The target is a type II toxin-antitoxin system PemK/MazF family toxin from Lactobacillaceae.

Target sequence: MKIFIANVSFDEQPNTTKRRPALVVAYNNQYVTAFKITSKFGSKSRSIQSTYFPILEWKKAGLYKASYVDTHKLYQISANAVFKRPPIGELTSNDVARLKLFIQKPTNISDES

Starting nanobody, numbered sequentially along its chain: EVQLQASGGGLVQAGGSLRLSCAASGSFPMLIRRAWYRQSPGKERELVAKSLIRKLSYADSVKGRFTISNDAAKNTVDLQMNSLKPEDTAVYYCNASSGPSASSPGGGLNVWGQGTQVTVSS

The predicted pose of the binder on its target:
């Protein structure tokens, strides 16, 4: 799973985008499906914080700070826009395996029934 | 290269229970969506239950009766079906995807299992 810099929109400002590291989990000729990567954790609600996956080997992945994969929202972004530039890094195989387990577990135990 | 194997179907009396299981095998980077669909004769395939990332959701017709669960150790997604009714009779299909929807062109991988027949007698 490769990491690119991509423009992502925000729910509160749908016409505004900001450049963020994005973890590409799938793509085709038209679209990329991605999670946002962030180093911000403490300002989020507890529900959102429970969806943040800590990247253990962030330095090997090409990141400059301890960072999280924000799994609470999927972004679908133009493939042309994302692939204009080369990737800035790639998750290690260890972190990919950890992320796969992380996204299969329900949040807040409320969904386990 | 990626295969889904659905199992657990059969014949059951109304009010009974069945547990369907869908096992994924092969090599793929990540599946973020796992779902169960069903198709009755003469009708379109409909979503029954899904696990998208870490959120579960259900069709209104099965809420409170069906439960979807992930088993990370076995790499399966199961559908526990309780209080079965004759209208639950259908072929049940599992689906796994690296995108948010089974029909979305934005996902890379999208795989369907073979169906398993569920028949609920009155």
């Amino acid at each position: 799973m490769k990491i690119f810099i991509a423009n992502v929109s925000f729910d509160e400002q749908p016409n505004t985008t900001k450049r963020r590291p994005a973890l590409v989990v799938a793509y085709n000729n038209q679209y990329v499906t991605a999670f946002k990567i962030t180093s911000k954790f403490g300002s989020k609600s507890r529900s959102i914080q429970s969806t943040y996956f800590p990247i253990l080997e962030w330095k090997k992945a090409g990141l400059y700070k301890a960072s999280y994969v924000d799994t609470h929202k999927l972004y679908q972004i133009s493939a042309n826009a994302v692939f204009k530039r080369p990737p800035i890094g790639e998750l290690t195989s260890n972190d990919v395996a950890r992320l796969k387990l992380f996204i299969q577990k329900p949040t807040n135990i409320s969904d386990e029934s | 290269e990626v295969q889904l194997q659905a199992s657990g179907g059969g014949l059951v009396q109304a009010g009974g229970s069945l547990r369907l299981s869908c096992a994924a095998s092969g090599s793929f980077p990540m599946l973020i969506r796992r779902a169960w669909y069903r198709q009755s004769p003469g009708k379109e395939r409909e979503l029954v239950a899904k696990s998208l990332i870490r959120k579960l959701s259900y069709a209104d017709s099965v809420k409170g009766r069906f439960t979807i669960s992930n088993d990370a150790a076995k790499n399966t997604v199961d559908l526990q079906m309780n209080s079965l009714k004759p209208e639950d009779t259908a072929v049940y299909y599992c689906n796994a995807s690296s995108g948010p929807s089974a029909s979305s062109p934005g996902g890379g991988l999208n795989v369907w299992g073979q169906g398993t027949q569920v028949t609920v007698s009155s």

All structures and binding outcomes here are computational estimates, and none has been measured.

## Variant 1: positions 28, 98 and 107

With p.Phe28Asp, p.Ser98Thr and p.Gly107Pro in the binder, computed binding goes up. In CDR1, Phe28 only grazes target Lys100, whereas the negatively charged Asp28 packs against it and forms a salt bridge and a backbone hydrogen bond. In CDR3, Pro107 turns glycine's faint contacts into packing against target Ala26, Tyr27, Asn28 and Tyr31. Thr98 stays peripheral, and binder Gly106 loses a backbone hydrogen bond to target Thr33. Charge pairing and the proline's fit could both contribute. All three swaps enter the running best.

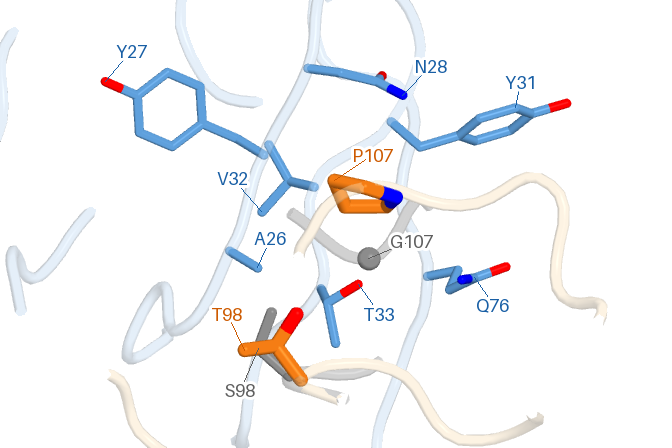
The swaps p.Gly107Pro and p.Ser98Thr, with old side chains in gray, new ones in orange and target residues, including Ala26, Tyr27, Asn28 and Tyr31, in blue. Only one of the repeated predictions is pictured each time, with dashes for its possible hydrogen bonds; the text follows the consensus of the predictions, so the two can differ.

## Variant 2: positions 30 and 106

The pair p.Met30Leu and p.Gly106Tyr ranks higher and is carried forward. Leu30 in CDR1 occupies the same largely hydrophobic patch as methionine: target Met1, Val25, Leu99, Lys100 and Ile103. Tyr106 in CDR3, like glycine, makes only light contact, and binder Lys55 leaves target Asp111. The contacts do not explain the gain.

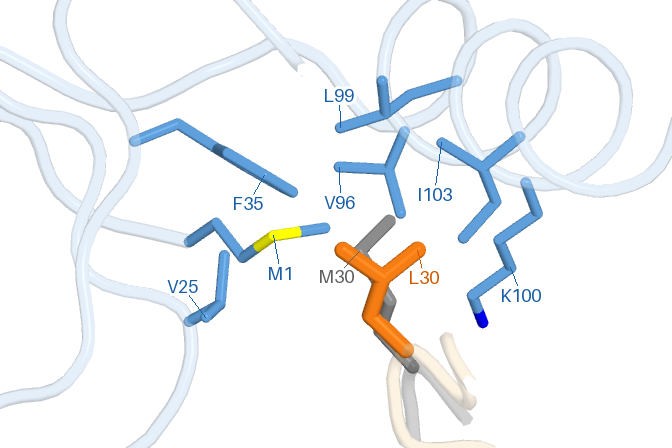
The swap p.Met30Leu beside target Met1, Val25, Leu99, Lys100 and Ile103.

## Variant 3: positions 29 and 107

Combining p.Pro29Thr with p.Pro107Lys is predicted to be very harmful, so the running best stands. Either residue at CDR1 position 29 just brushes target Lys100. Lys107 hydrogen-bonds to and packs against target Tyr27 but gives up proline's other three partners. The binder shifts, losing the packing of Asp28 on target Lys100 and of Ile53 on target Thr71. Removing two prolines may also loosen the loops.

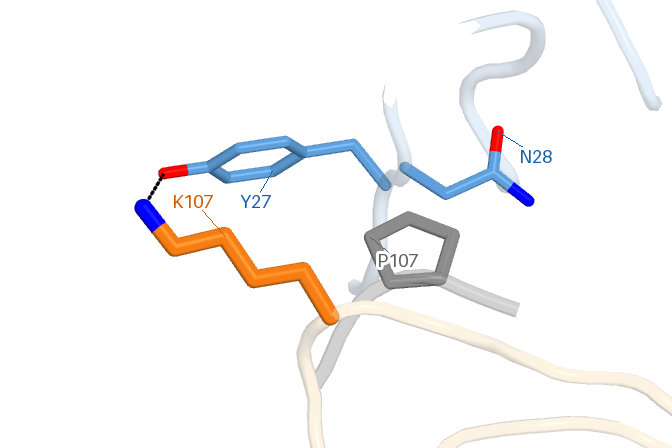
The swap p.Pro107Lys near target Tyr27 and Asn28, with the old binder laid onto the new pose.

## Variant 4: positions 29, 32 and 108

Computed binding drops sharply with p.Pro29Glu, p.Ile32Ala and p.Gly108Asp, and none is kept. Glu29 finds no stable partner. In CDR1, Ala32 scarcely reaches target Leu74 and Ile103, which isoleucine covers, and binder Leu30 loses target Val25. In CDR3, Asp108 gains hydrogen bonds to target Thr33 and Gln76, and Tyr106 gains packing on target Tyr31. These additions apparently cannot offset the thinner hydrophobic contact.

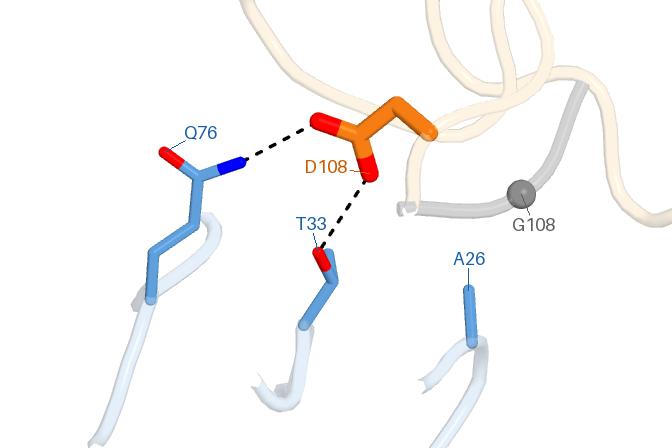
The swap p.Gly108Asp near target Ala26, Thr33 and Gln76.

## Variant 5: positions 56 and 107

The variant carrying p.Leu56Ile and p.Pro107Gly ranks lower and is set aside. In CDR2, Ile56 rests on target Pro106 just as leucine does. Gly107 makes backbone hydrogen bonds to target Tyr27 and Thr33, but has no side chain to replace the ring's packing, which is the likelier source of the decline.

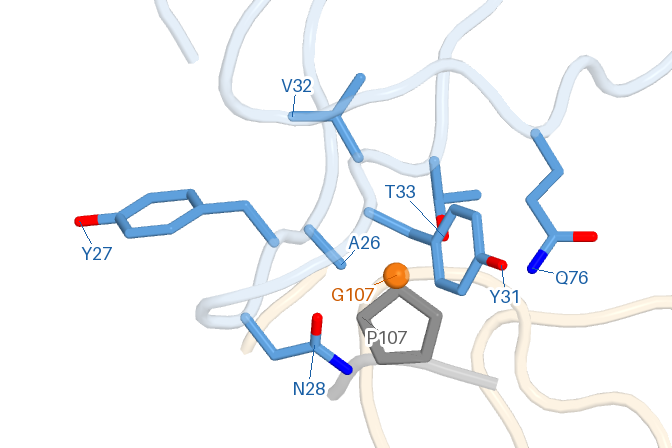
The swap p.Pro107Gly beside target Ala26, Tyr27, Asn28, Tyr31 and Thr33.

## Variant 6: positions 53, 54 and 107

After p.Ile53Ser, p.Arg54Asp and p.Pro107Ser, the nanobody is far less likely to bind, by the model, and no reliable pose emerges. In the running best, which stays, CDR2's Ile53 packs against target Phe35 and Thr71. Arg54 hydrogen-bonds to the backbone of target Ser50, Phe102 and Lys105, and packs where a target helix ends. Arginine's long, positive side chain suits backbone carbonyls, whereas aspartate is short and negative. The two serines also remove nonpolar surface, so the cause may be shared.

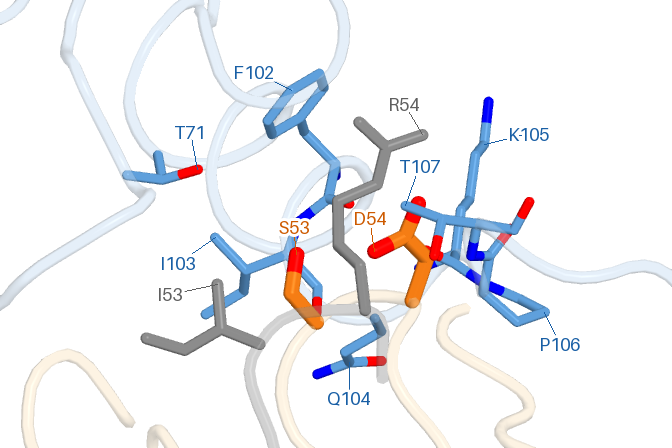
The swaps p.Arg54Asp and p.Ile53Ser laid onto the earlier pose, near target Thr71 and Phe102 through Thr107.

## Variant 7: positions 34, 107 and 108

Together, p.Arg34Tyr, p.Pro107Ser and p.Gly108Ala rank much lower and are dropped. Tyr34 in CDR1 packs on target Gln104, which arginine only skims. Ala108 takes over packing on target Ala26 and Tyr27 and makes a backbone hydrogen bond to target Asn28, while Ser107 retains little contact. The pose moves, costing binder Asp28 and Leu30 their packing on target Lys100 and Leu99 respectively. The local gains seem to come at the expense of CDR1's hold on the helix.

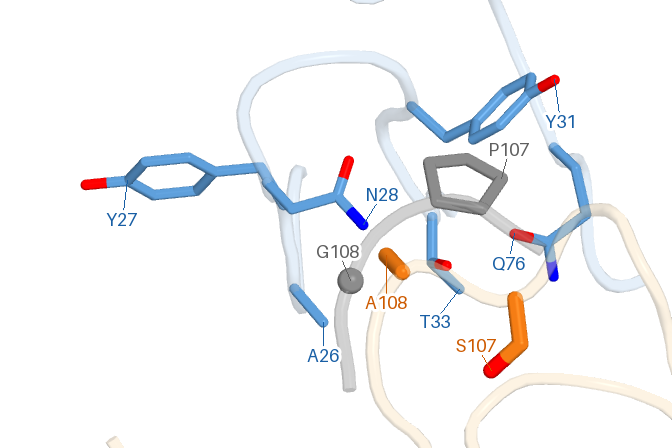
The swaps p.Pro107Ser and p.Gly108Ala near target Ala26, Tyr27 and Asn28, with the old binder laid onto the new pose.

## Variant 8: positions 28 and 107

Introducing p.Asp28Ser and p.Pro107Leu is predicted to be harmful, leaving the running best unchanged. Ser28 keeps the backbone hydrogen bond to target Lys100 but loses the salt bridge and packing. Leu107 lies against target Tyr31 and Thr33, abandoning target Ala26, Tyr27 and Asn28, although binder Tyr106 picks up contacts with target Asn28 and Tyr31. Either the missing charge or the altered fit could be responsible.

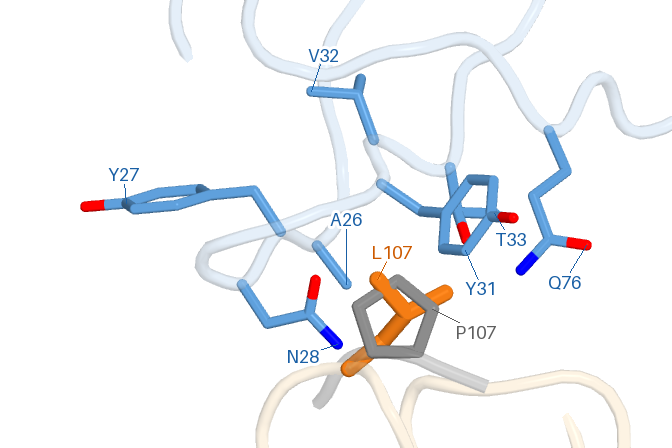
The swap p.Pro107Leu among target Ala26, Tyr27, Asn28, Tyr31 and Thr33.

## Variant 9: positions 28, 34 and 55

With p.Asp28Phe, p.Arg34Tyr and p.Lys55Ile, computed binding falls steeply, and the swaps are discarded. The model cannot place the binder with confidence. Phenylalanine cannot form the salt bridge to target Lys100, but the starting design docks with Phe28. Arg34 and CDR2's Lys55 have little or no target contact to lose, so the old contacts hardly account for a fall this large.

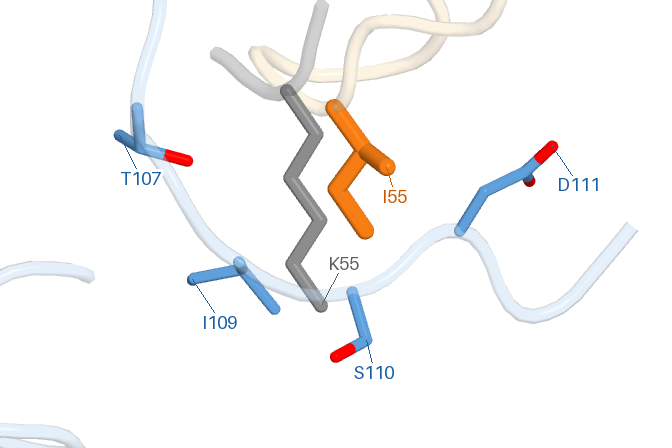
The swap p.Lys55Ile near target Thr107, Ile109, Ser110 and Asp111.

## Variant 10: positions 53 and 54

The neighbouring swaps p.Ile53Leu and p.Arg54Val rank far below the running best and are not adopted. Leu53 keeps target Phe35 but loses target Thr71. Val54 packs on target Thr51 and Thr107, with a backbone hydrogen bond to the latter, but its side chain cannot reproduce arginine's hydrogen bonds. Binder Ser57 gains contact with target Asp111, while Asp28 loses packing on target Lys100. The vanished arginine network is probably the main cost.

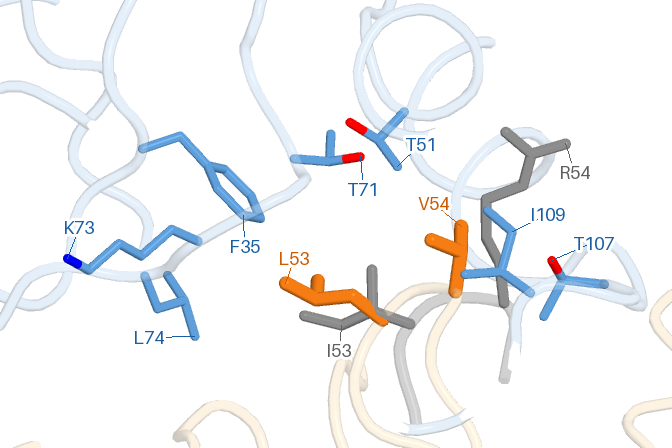
The swaps p.Arg54Val and p.Ile53Leu near target Phe35, Thr51, Thr71 and Thr107.

## Variant 11: positions 33 and 105

With p.Arg33Tyr and p.Pro105Gly, the nanobody is more likely to bind, by the model, and this becomes the running best. Neither arginine nor tyrosine at CDR1 position 33 has a lasting target contact, and CDR3 position 105 only brushes target Gln76 before and after. The contacts leave the improvement unexplained, though an effect on loop shape is possible.

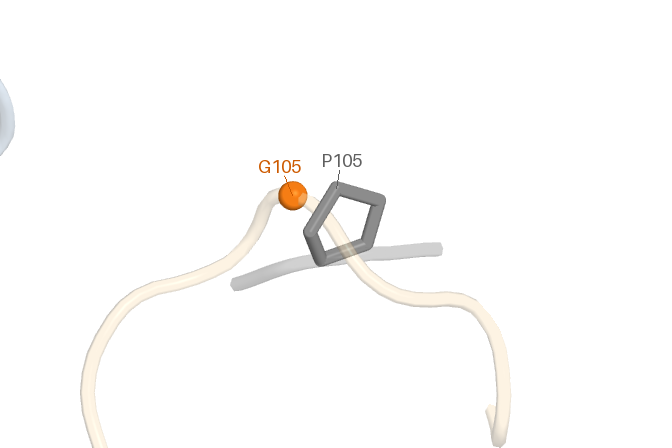
The swap p.Pro105Gly, with no target residue close enough to be drawn.

## Variant 12: positions 54 and 106

Pairing p.Arg54Gly with p.Tyr106Gly is predicted to be severely harmful, and neither is retained. No trustworthy pose is found. The glycines remove both arginine's side-chain network and the packing Tyr106 now makes on target Gln76. Earlier designs dock with Gly106, which points to position 54 as the larger loss.

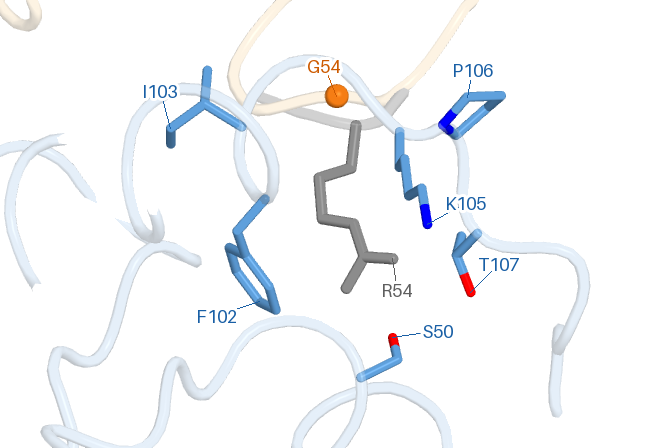
The swap p.Arg54Gly laid onto the earlier pose, near target Ser50, Phe102, Ile103 and Lys105.

## Variant 13: positions 30, 106 and 107

Computed binding goes far down with p.Leu30Arg, p.Tyr106Lys and p.Pro107Lys, so the running best holds. The binder's placement becomes uncertain. Arg30 would bring a positive charge into leucine's hydrophobic patch, next to target Lys100, while the lysines replace two rings that pack against the target. Any of these mismatches could contribute.

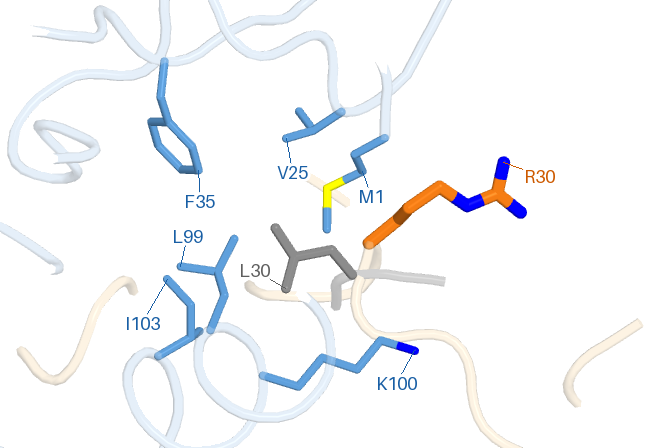
The swap p.Leu30Arg laid onto the earlier pose, near target Met1, Val25, Leu99 and Lys100.

## Variant 14: positions 100, 106 and 108

The CDR3 swaps p.Pro100Leu, p.Tyr106Ser and p.Gly108Phe rank much lower and are left behind. Leu100 preserves packing on target Leu74. Ser106 loses target Gln76, which Phe108 now covers along with target Thr33. Binder Leu30 trades target Leu99 for Ile103, Ile53 loses target Thr71, and Pro107 loses target Ala26. Bulk at position 108 may disturb the wider fit.

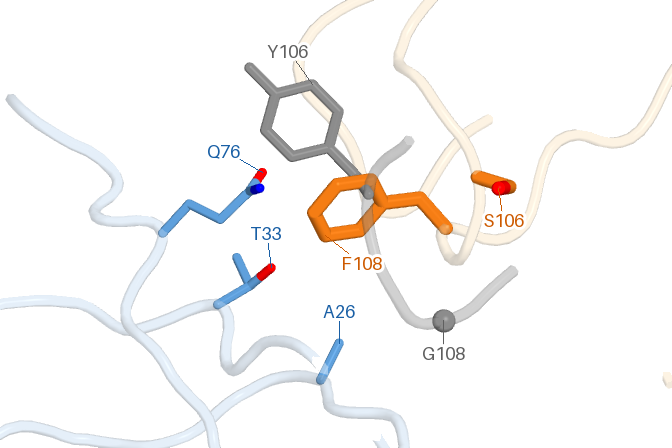
The swaps p.Gly108Phe and p.Tyr106Ser near target Ala26, Thr33 and Gln76.

## Variant 15: positions 30 and 54

A nanobody with p.Leu30Met and p.Arg54Trp is much less likely to bind, by the model, and does not displace the running best. It has no dependable pose. Met30 fits its patch in earlier designs, so suspicion falls on Trp54, whose rigid rings cannot match arginine's several hydrogen bonds to the target backbone.

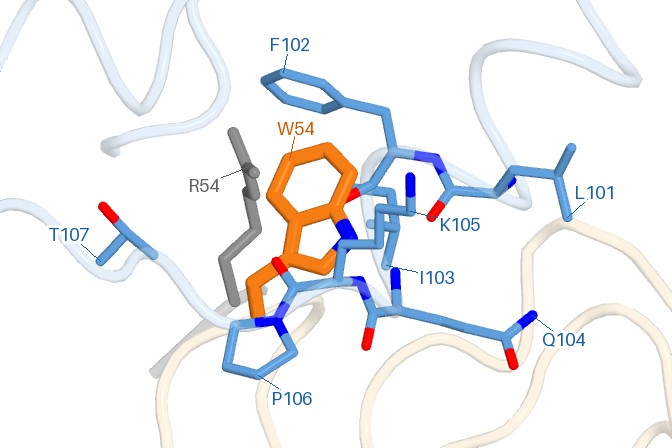
The swap p.Arg54Trp laid onto the earlier pose, near target Leu101 through Thr107.

## Variant 16: positions 54 and 106

For p.Arg54Tyr with p.Tyr106Lys, computed binding plunges, and both swaps are rejected. The model settles on no convincing pose. Tyrosine offers one hydroxyl in place of arginine's charged, multipronged tip, and Lys106 removes the ring lying on target Gln76. The result fits a need for arginine at position 54, although that residue is never swapped alone.

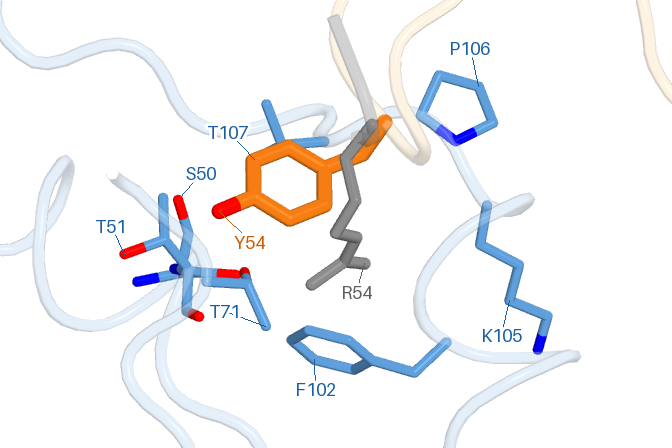
The swap p.Arg54Tyr laid onto the earlier pose, near target Ser50, Phe102, Lys105 and Pro106.

## The resulting design

Variant 11 is the best overall, ranking far above the start with a confidently predicted interface. It carries p.Phe28Asp, p.Met30Leu, p.Arg33Tyr, p.Ser98Thr, p.Pro105Gly, p.Gly106Tyr and p.Gly107Pro.

Final sequence: EVQLQASGGGLVQAGGSLRLSCAASGSDPLLIYRAWYRQSPGKERELVAKSLIRKLSYADSVKGRFTISNDAAKNTVDLQMNSLKPEDTAVYYCNASTGPSASSGYPGLNVWGQGTQVTVSS

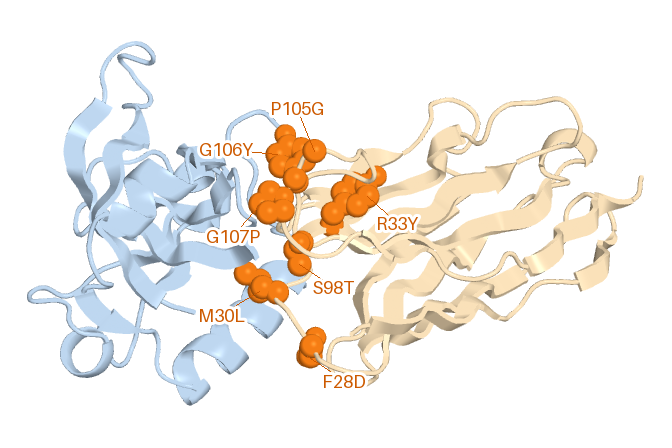
The whole final complex, with the target pale blue, the binder pale orange and side chains that differ from the start as orange spheres.

## What the target wants

The predictions favor arginine at binder position 54, bonded to the target backbone at Ser50, Phe102 and Lys105, and proline at 107, fitted against target Ala26, Tyr27, Asn28, Tyr31 and Thr33. Every variant replacing either ranks lower, though always alongside other swaps.

They also favor an acidic residue at 28 facing target Lys100, leucine at 30 in the patch around target Val25 and Leu99, and isoleucines at 32 and 53 against target Phe35 and its neighbours. In support, binder Leu56, framework Asn70, Pro100 and Tyr106 meet target Pro106, Gln104, Leu74 and Gln76 respectively.

The modelled results argue against charging position 30, shrinking the hydrophobic side chains or replacing Gly108. They also warn against trading established packing for new hydrogen bonds, an exchange that repeatedly accompanies weaker predicted binding.